The target was a DUF4280 domain-containing protein from Bacillota: MAQAYVVRGAKMKCDKGTHKKRINLPVSHGAYSNGNPMMNENDNVIGENISCFGVCRGGCPSSGDVTLKKEKGGTVTGKKCQIKVLKEWMNAKEDTLVDGAPALTTDSILICAYGGKIKFVTDGQA

The starting design was a 64-residue minibinder: DLNIVYFLPSSLPHTLRTYRRLKRAYKKSGGSKKLLRRMKYSWKQYQNLKYAIKNGEPYKPPKF

Backbone model:
Amino acid sequence: MAQAYVVRGAKMKCDKGTHKKRINLPVSHGAYSNGNPMMNENDNVIGENISCFGVCRGGCPSSGDVTLKKEKGGTVTGKKCQIKVLKEWMNAKEDTLVDGAPALTTDSILICAYGGKIKFVTDGQA
Amino acid sequence: DLNIVYFLPSSLPHTLRTYRRLKRAYKKSGGSKKLLRRMKYSWKQYQNLKYAIKNGEPYKPPKF
């Protein structure tokens, strides 16, 4: 995938998770790409920007199993993703600031404390 | 090349608020070079957007 700015609605994948999720932005930062609100490296807030990725195959604490429907049919059972983020997105574009912080691109990576690596699978602009 | 970065005219007050927030953060930091750089960029971003609106031209991002 060619490098592009990431906007609200871009789909994310955790390499330890079972479900892809879209990045959310409740309030626009005021910068846009092709009419879509751009994101920055501080958009790492659980429950605002980032949601859980279904079942965790990594180091998330277990409080019992959940059974979730997969988008393509069938189910998956295991410990629920309890994503924990300690740092801003890596590989943001340092020479382009959105609300005072580097813009997210399709090369940007977020690390979960329980071992997951979160990457974009779309830029959200389609 | 990356997608075109675009601002709406309604974004102008936001860019000024961003600059002011970073200026306060810079002062509280006692002179952080990172915050100074971001503050200066945000000022230029505000100025470039103001110019683009006034002249009916596309916004041009500041160069670091």

The site was made mostly of target loops, with a little strand. The binder's N-terminal loop lay against the target's Q3, A4, Y5, M38 and K93, then ran along its G30, A31 and Y32. The binder's first helix reached from target H29 and G30 across to target D99, while its second helix covered the target's strand residues L97 and P102. Nothing here was measured: the structures were predicted, and every judgment about binding was inferred from them.

In each round, a variant was made from the best design so far, the reference, and compared with it. The starting design served as the first reference.

Round 1 changed L to I at position 8, a binder loop residue that rested against target Y32. The replacement was predicted to diminish binding sharply, and L8 stayed. The model could no longer place the binder reliably, so there were no new contacts to read. Isoleucine is as hydrophobic as leucine but branches closer to the backbone, which suggests that shape mattered beside this ring.

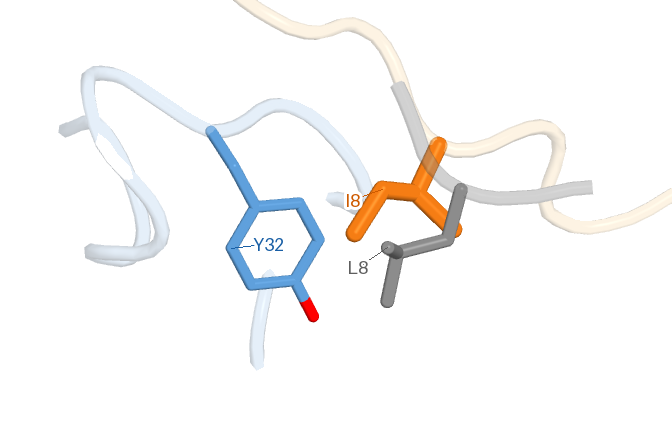
L to I at position 8 beside target Y32, with the old side chain in gray, the new one in orange and the target in blue. These views use one predicted model apiece and draw its polar contacts as dashes; only those that persist from model to model count as bonds in the text.

Round 2 tried R to E at position 21 in the first helix, where the arginine formed a salt bridge with target D99 and a hydrogen bond to its backbone. By the model, this variant was far less likely to bind, and it was dropped. No trustworthy complex emerged. The likely cause was the loss of the arginine's interactions, perhaps made worse by setting one negative charge against another.

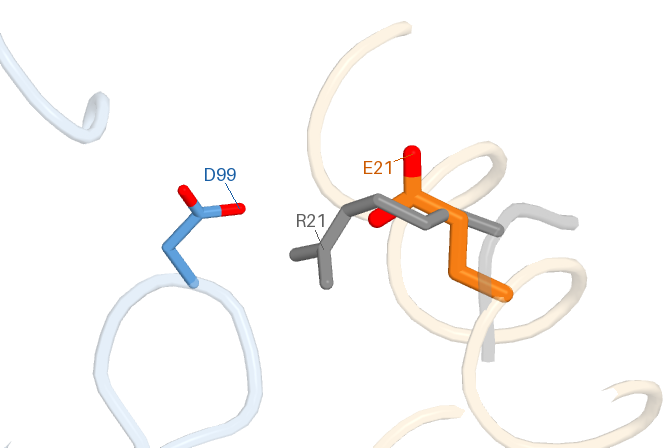
R to E at position 21, shown with target D99.

Round 3 combined F to M at position 7 with R to Y at position 38. In the binder's loop, F7 lay against target G30 and A31; in its second helix, R38 paired with target E41 and leaned on target L97 and P102. Together the replacements were predicted to boost binding, and both entered the reference. The methionine kept the phenylalanine's contacts. The tyrosine still covered L97 and P102 but exchanged the salt bridge for a hydrogen bond to target E94, and elsewhere binder H14 stopped packing against target H29. A ring may suit that hydrophobic patch, but the gain could not be assigned to either replacement alone.

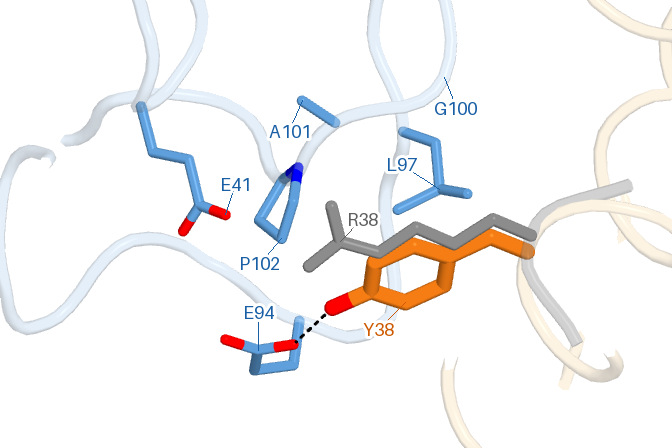
R to Y at position 38, among target E41, E94, L97 and P102.

In round 4 the replacement was H to A at position 14. From the first helix, this histidine hydrogen-bonded to both target D99 and the backbone of target H29. Predicted binding diminished steeply, so H14 was retained. The variant had no dependable placement on the target. Alanine's side chain cannot form hydrogen bonds, and its arrival probably removed a bridge between two target loops.

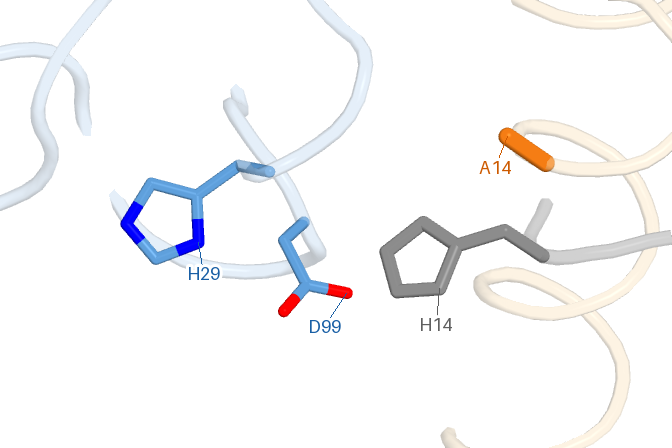
H to A at position 14, with target H29 and D99.

Round 5 changed S to D at position 11, also in the first helix, where the serine touched target G30 and hydrogen-bonded to its backbone. The model rated the variant more likely to bind, and it became the reference. The aspartate still touched G30 but lacked the hydrogen bond, and binder M7 lost its packing against the same glycine. These contacts did not explain the improvement.

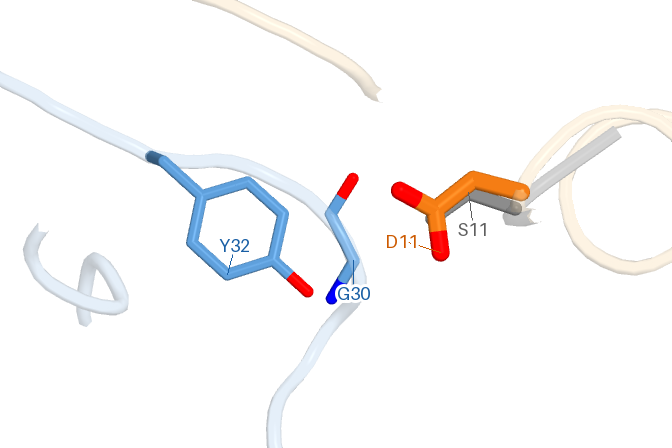
S to D at position 11, near target G30 and Y32.

Round 6 tested Y to E at position 6. This loop tyrosine lay against target Y32, and the two residues were also hydrogen-bonded backbone to backbone. The replacement was predicted to boost binding and was carried forward, joining M7, D11 and Y38 in the reference. The glutamate preserved both interactions and added hydrogen bonds to the backbone of target N34 and G35. Nearby, binder N3 gained a hydrogen bond to target N34, and binder D11 gained one to target Y32. Loops often leave backbone groups exposed, so a polar side chain able to reach them plausibly fitted better than a large ring.

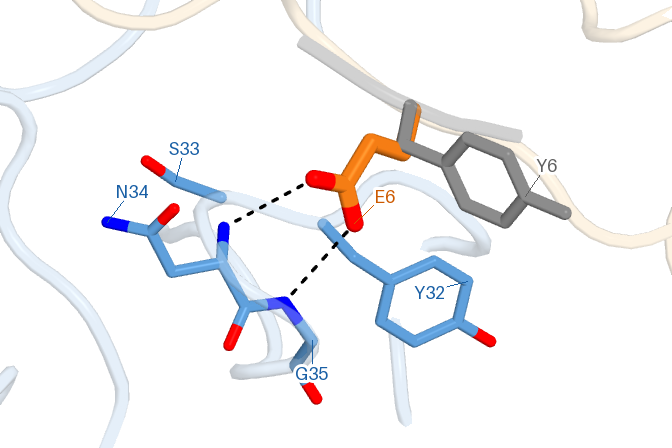
Y to E at position 6, alongside target Y32, S33, N34 and G35.

Round 7 paired N to Y at position 3 with R to H at position 21. The asparagine had been hydrogen-bonded to target N34, while the arginine held the side chain and backbone of target D99. This combination was much less likely to bind, by the model, and neither replacement was kept. No convincing bound arrangement was found. Histidine is shorter than arginine and mostly uncharged, so losing the hold on D99 was a reasonable suspect, though the tyrosine may have contributed.

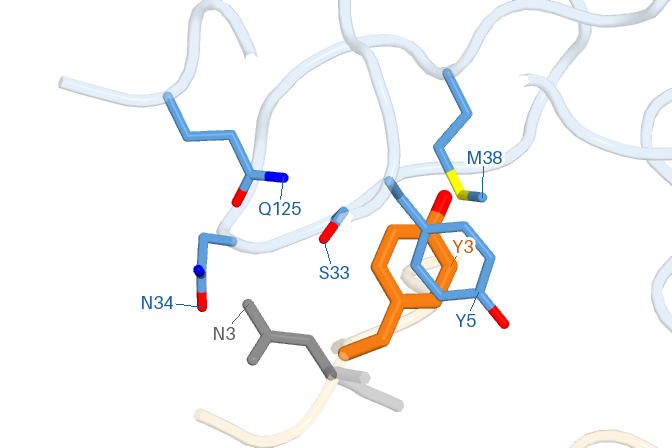
N to Y at position 3, overlaid on the earlier design's pose near target Y5, N34, M38 and Q125.

Round 8 changed V to R at position 5, where the binder's loop tucked a valine against target Y5 and M38. The computed effect was greatly diminished binding, and the valine remained. The model could not settle on a complex. A long, charged side chain was presumably a poor match for a spot between an aromatic ring and a methionine.

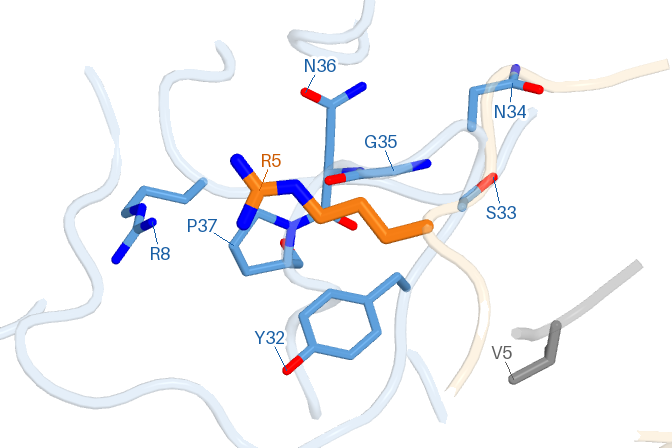
V to R at position 5, overlaid on the earlier design's pose with target R8 and the stretch from Y32 to P37.

Round 9 brought together E to W at position 6 and T to N at position 18. The glutamate engaged target Y32 and the backbone of target N34 and G35; the threonine, in the first helix, touched target D99 and hydrogen-bonded to it. The pair was predicted to diminish binding severely and was set aside. The binder's position became too uncertain to interpret. Tryptophan may have been too bulky for the loop, or asparagine may have met D99 at a poor angle, and the two effects could not be separated.

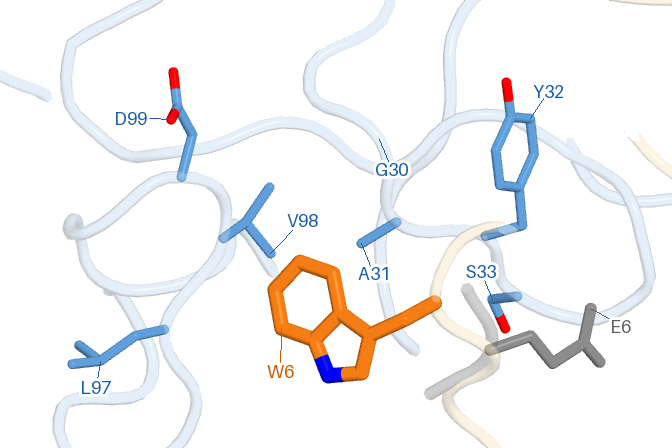
E to W at position 6, with target G30 to S33 and L97 to D99.

Round 10 tried N to H at position 3, replacing the asparagine that bonded to target N34. Predicted binding was essentially unchanged, and the reference stood. The histidine kept that hydrogen bond and also packed against N34. Binder D1 gained a backbone-to-backbone hydrogen bond with target Q3, while binder E6 lost its bond to the backbone of target N34, so gains and losses may have cancelled.

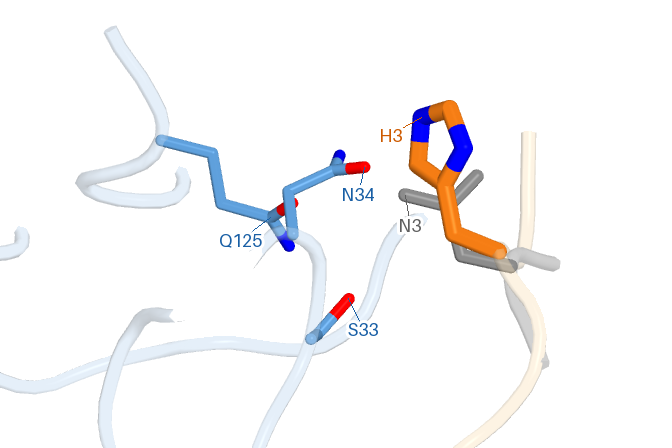
N to H at position 3, beside target S33, N34 and Q125.

Round 11 changed M to H at position 7, where the methionine by now only grazed target G30 and Y32. By the model, the variant was less likely to bind, so M7 stayed. The histidine hydrogen-bonded to the backbone of target G30 and lay against target A31, and binder H14 gained packing against target H29 and D99. However, binder D11 lost its hydrogen bond to target Y32. That loss alone was a doubtful explanation, and partly burying a polar ring may have cost more than the added contacts returned.

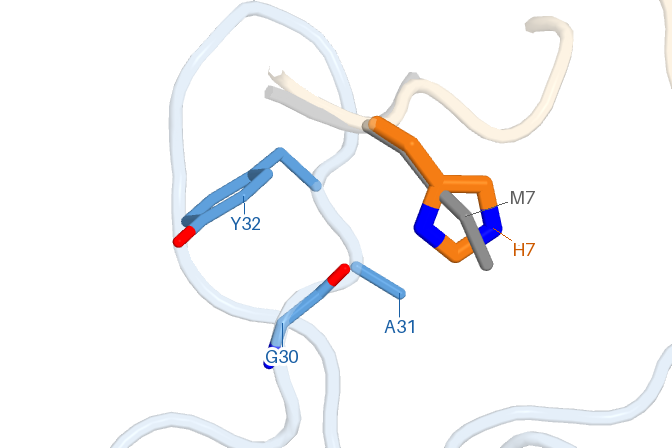
M to H at position 7, next to target G30, A31 and Y32.

In round 12 the replacement was Y to K at position 38, whose tyrosine bonded to target E94 and covered target L97 and P102. The model found the variant about as likely to bind as the reference, which kept Y38. The lysine retained only the contact with L97. The E94 bond and the aromatic ring therefore seemed dispensable, a further reason not to credit the tyrosine alone for round 3.

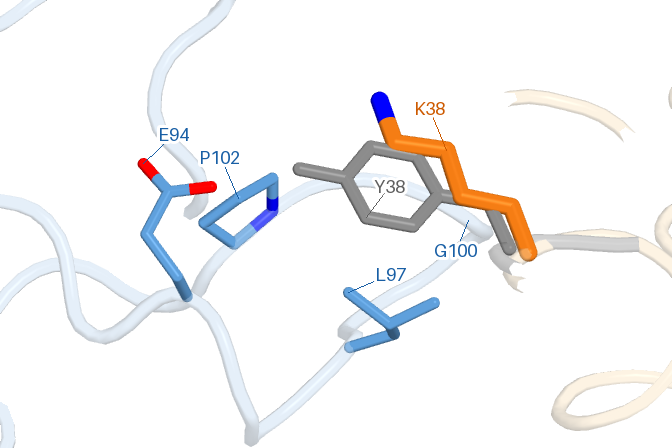
Y to K at position 38, with target E94, L97, G100 and P102.

Round 13 combined D to W at position 11 with Y to Q at position 38. The aspartate touched target G30 and Y32 and hydrogen-bonded to the latter, while the tyrosine met target E94, L97 and P102. Binding was predicted to diminish greatly, and both replacements were discarded. The model offered no reliable docking. Since position 38 had tolerated lysine, crowding by the tryptophan seemed the likelier cause, although glutamine was not tested alone.

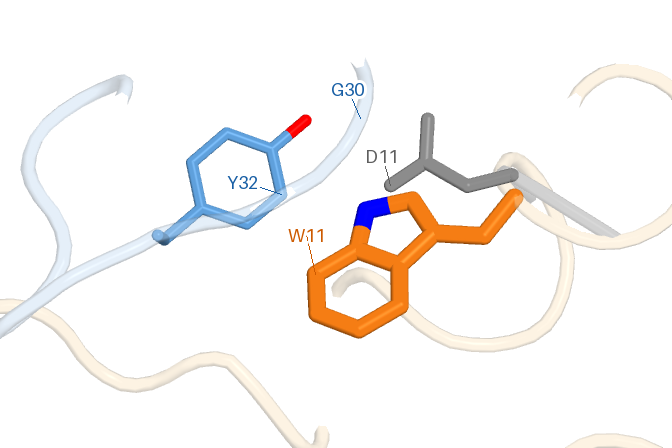
D to W at position 11, overlaid on the earlier design's pose beside target G30 and Y32.

Round 14 tested N to Q at position 3, lengthening the amide side chain that bonded to target N34. This made no appreciable difference to predicted binding, and N3 remained. In place of N34, the glutamine packed against target A4 and Y5 and hydrogen-bonded to target Q125 and the Y5 backbone. The position could apparently trade one set of partners for another at little cost.

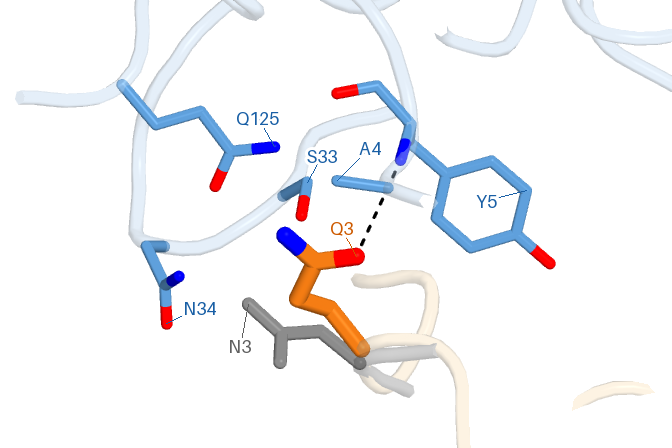
N to Q at position 3, among target A4, Y5, N34 and Q125.

Round 15 changed R to I at position 21, where the arginine held target D99 through both charge and a bond to its backbone. The variant was far less likely to bind, by the model, and was not kept. It yielded no credible complex. Alongside round 2, this suggested that charge repulsion was not needed to explain the damage, since a neutral side chain also failed to stand in for the arginine.

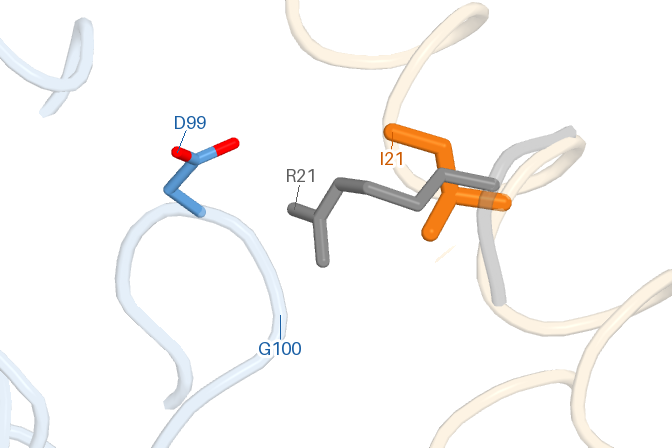
R to I at position 21, near target D99 and G100.

Round 16 tried E to T at position 6. The glutamate lay against target Y32, paired with its backbone, and reached the backbone of target N34 and G35. Modelled binding held about level, leaving E6 in the reference. The threonine kept the backbone pairing and, in place of the other contacts, made a further hydrogen bond to the Y32 backbone. Reaching N34 and G35 thus seemed optional, perhaps because either polar side chain could find a backbone partner in this loop.

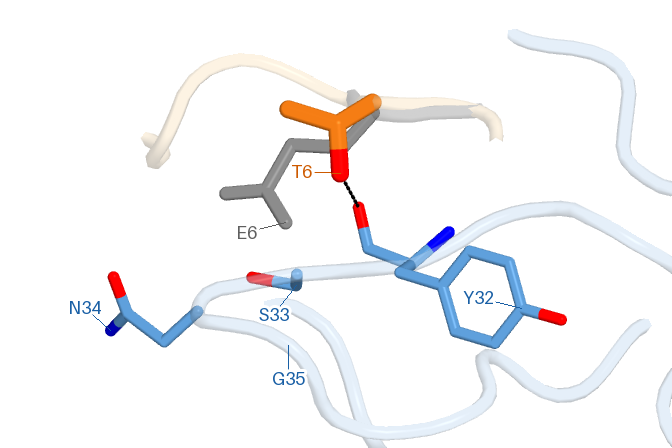
E to T at position 6, alongside target Y32, S33, N34 and G35.

Round 17 changed Y to R at position 41, a second-helix residue resting on target L97. The replacement was predicted neither to boost nor to diminish binding noticeably, and it was not adopted. The arginine still touched L97 and added a hydrogen bond to the backbone of target E94, while binder F64 lost contact with target D95. The arginine's aliphatic stem probably did the packing that the ring had done.

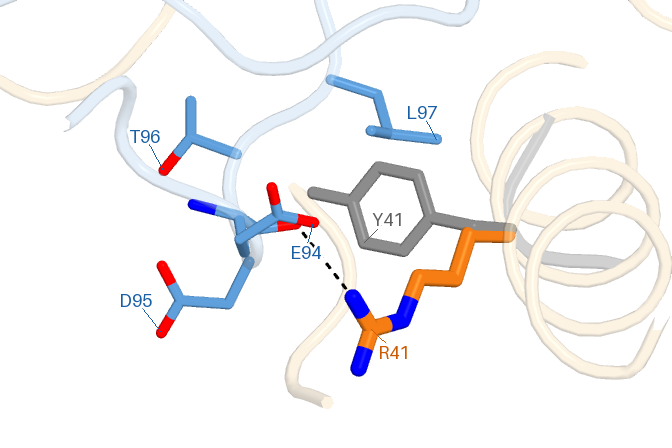
Y to R at position 41, with target E94, D95, T96 and L97.

In round 18 the replacement was N to P at position 3, again at the asparagine bonded to target N34. The variant was about equally likely to bind, by the model, so the reference was unchanged. The proline gave up the hydrogen bond and sat against target Y5, and binder E6 gained packing against target N34. The asparagine's bond appeared to be readily replaceable.

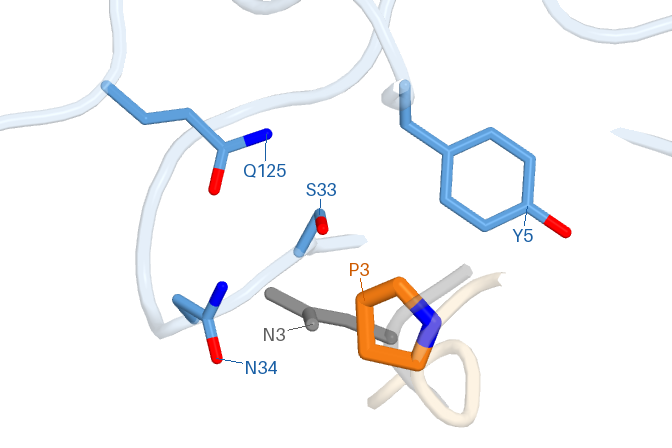
N to P at position 3, near target Y5, S33, N34 and Q125.

Round 19 tested Y to Q at position 41, where the tyrosine lay on target L97. Predicted binding stayed much the same, and Y41 was retained. The glutamine preserved the L97 contact. Elsewhere, binder R37 gained a salt bridge with target E94, binder D11 lost its bond to target Y32, and binder F64 lost contact with target D95. As with arginine, reaching L97 seemed to matter more than being aromatic.

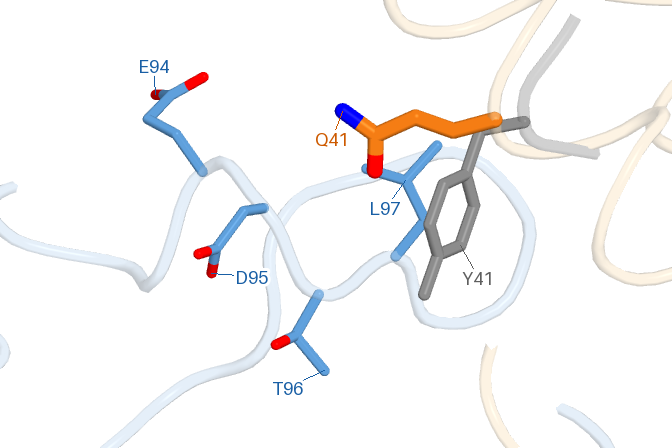
Y to Q at position 41, beside target E94, D95, T96 and L97.

The best design overall was the reference established in round 6. It carried Y to E at position 6, F to M at position 7, S to D at position 11 and R to Y at position 38. By the model, it was far more likely to bind than the starting design, and its interface was predicted with confidence.

Its sequence was: DLNIVEMLPSDLPHTLRTYRRLKRAYKKSGGSKKLLRYMKYSWKQYQNLKYAIKNGEPYKPPKF

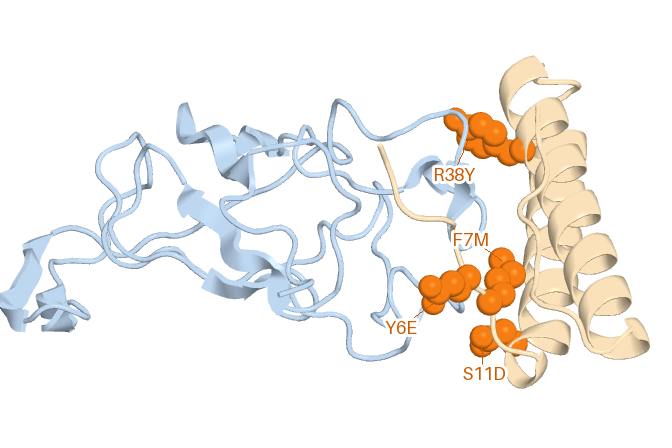
The whole final complex, with the target in pale blue, the binder in pale orange and the side chains that differ from the start as orange spheres.

Taken together, the predictions favored a binder whose first helix surrounded target D99 with hydrogen-bond donors and a positive charge. The clearest cases were binder R21 and H14, the latter also reaching the backbone of target H29. Binder T18 belonged to the same cluster but was never changed alone. In the binder's N-terminal loop, the predictions favored compact hydrophobic side chains, with valine at position 5 against target Y5 and M38 and leucine at position 8 against target Y32. Position 6 paired with the backbone of target Y32 and did best with a polar, nonaromatic residue, either glutamate or threonine. Aspartate was preferred to serine at position 11, and methionine to histidine at position 7.

The model left more freedom at binder position 3, which accepted histidine, glutamine or proline, and at positions 38 and 41, where quite different side chains served while still touching target L97. It disfavored removing binder R21 or H14, putting arginine at position 5, and even moving from leucine to isoleucine at position 8. Tryptophan at position 6 or 11 was also suspect, though each was seen only alongside another replacement. Added contacts did not by themselves boost predicted binding, and the favored designs all preserved the polar cluster at target D99 and the close fit along target Y32.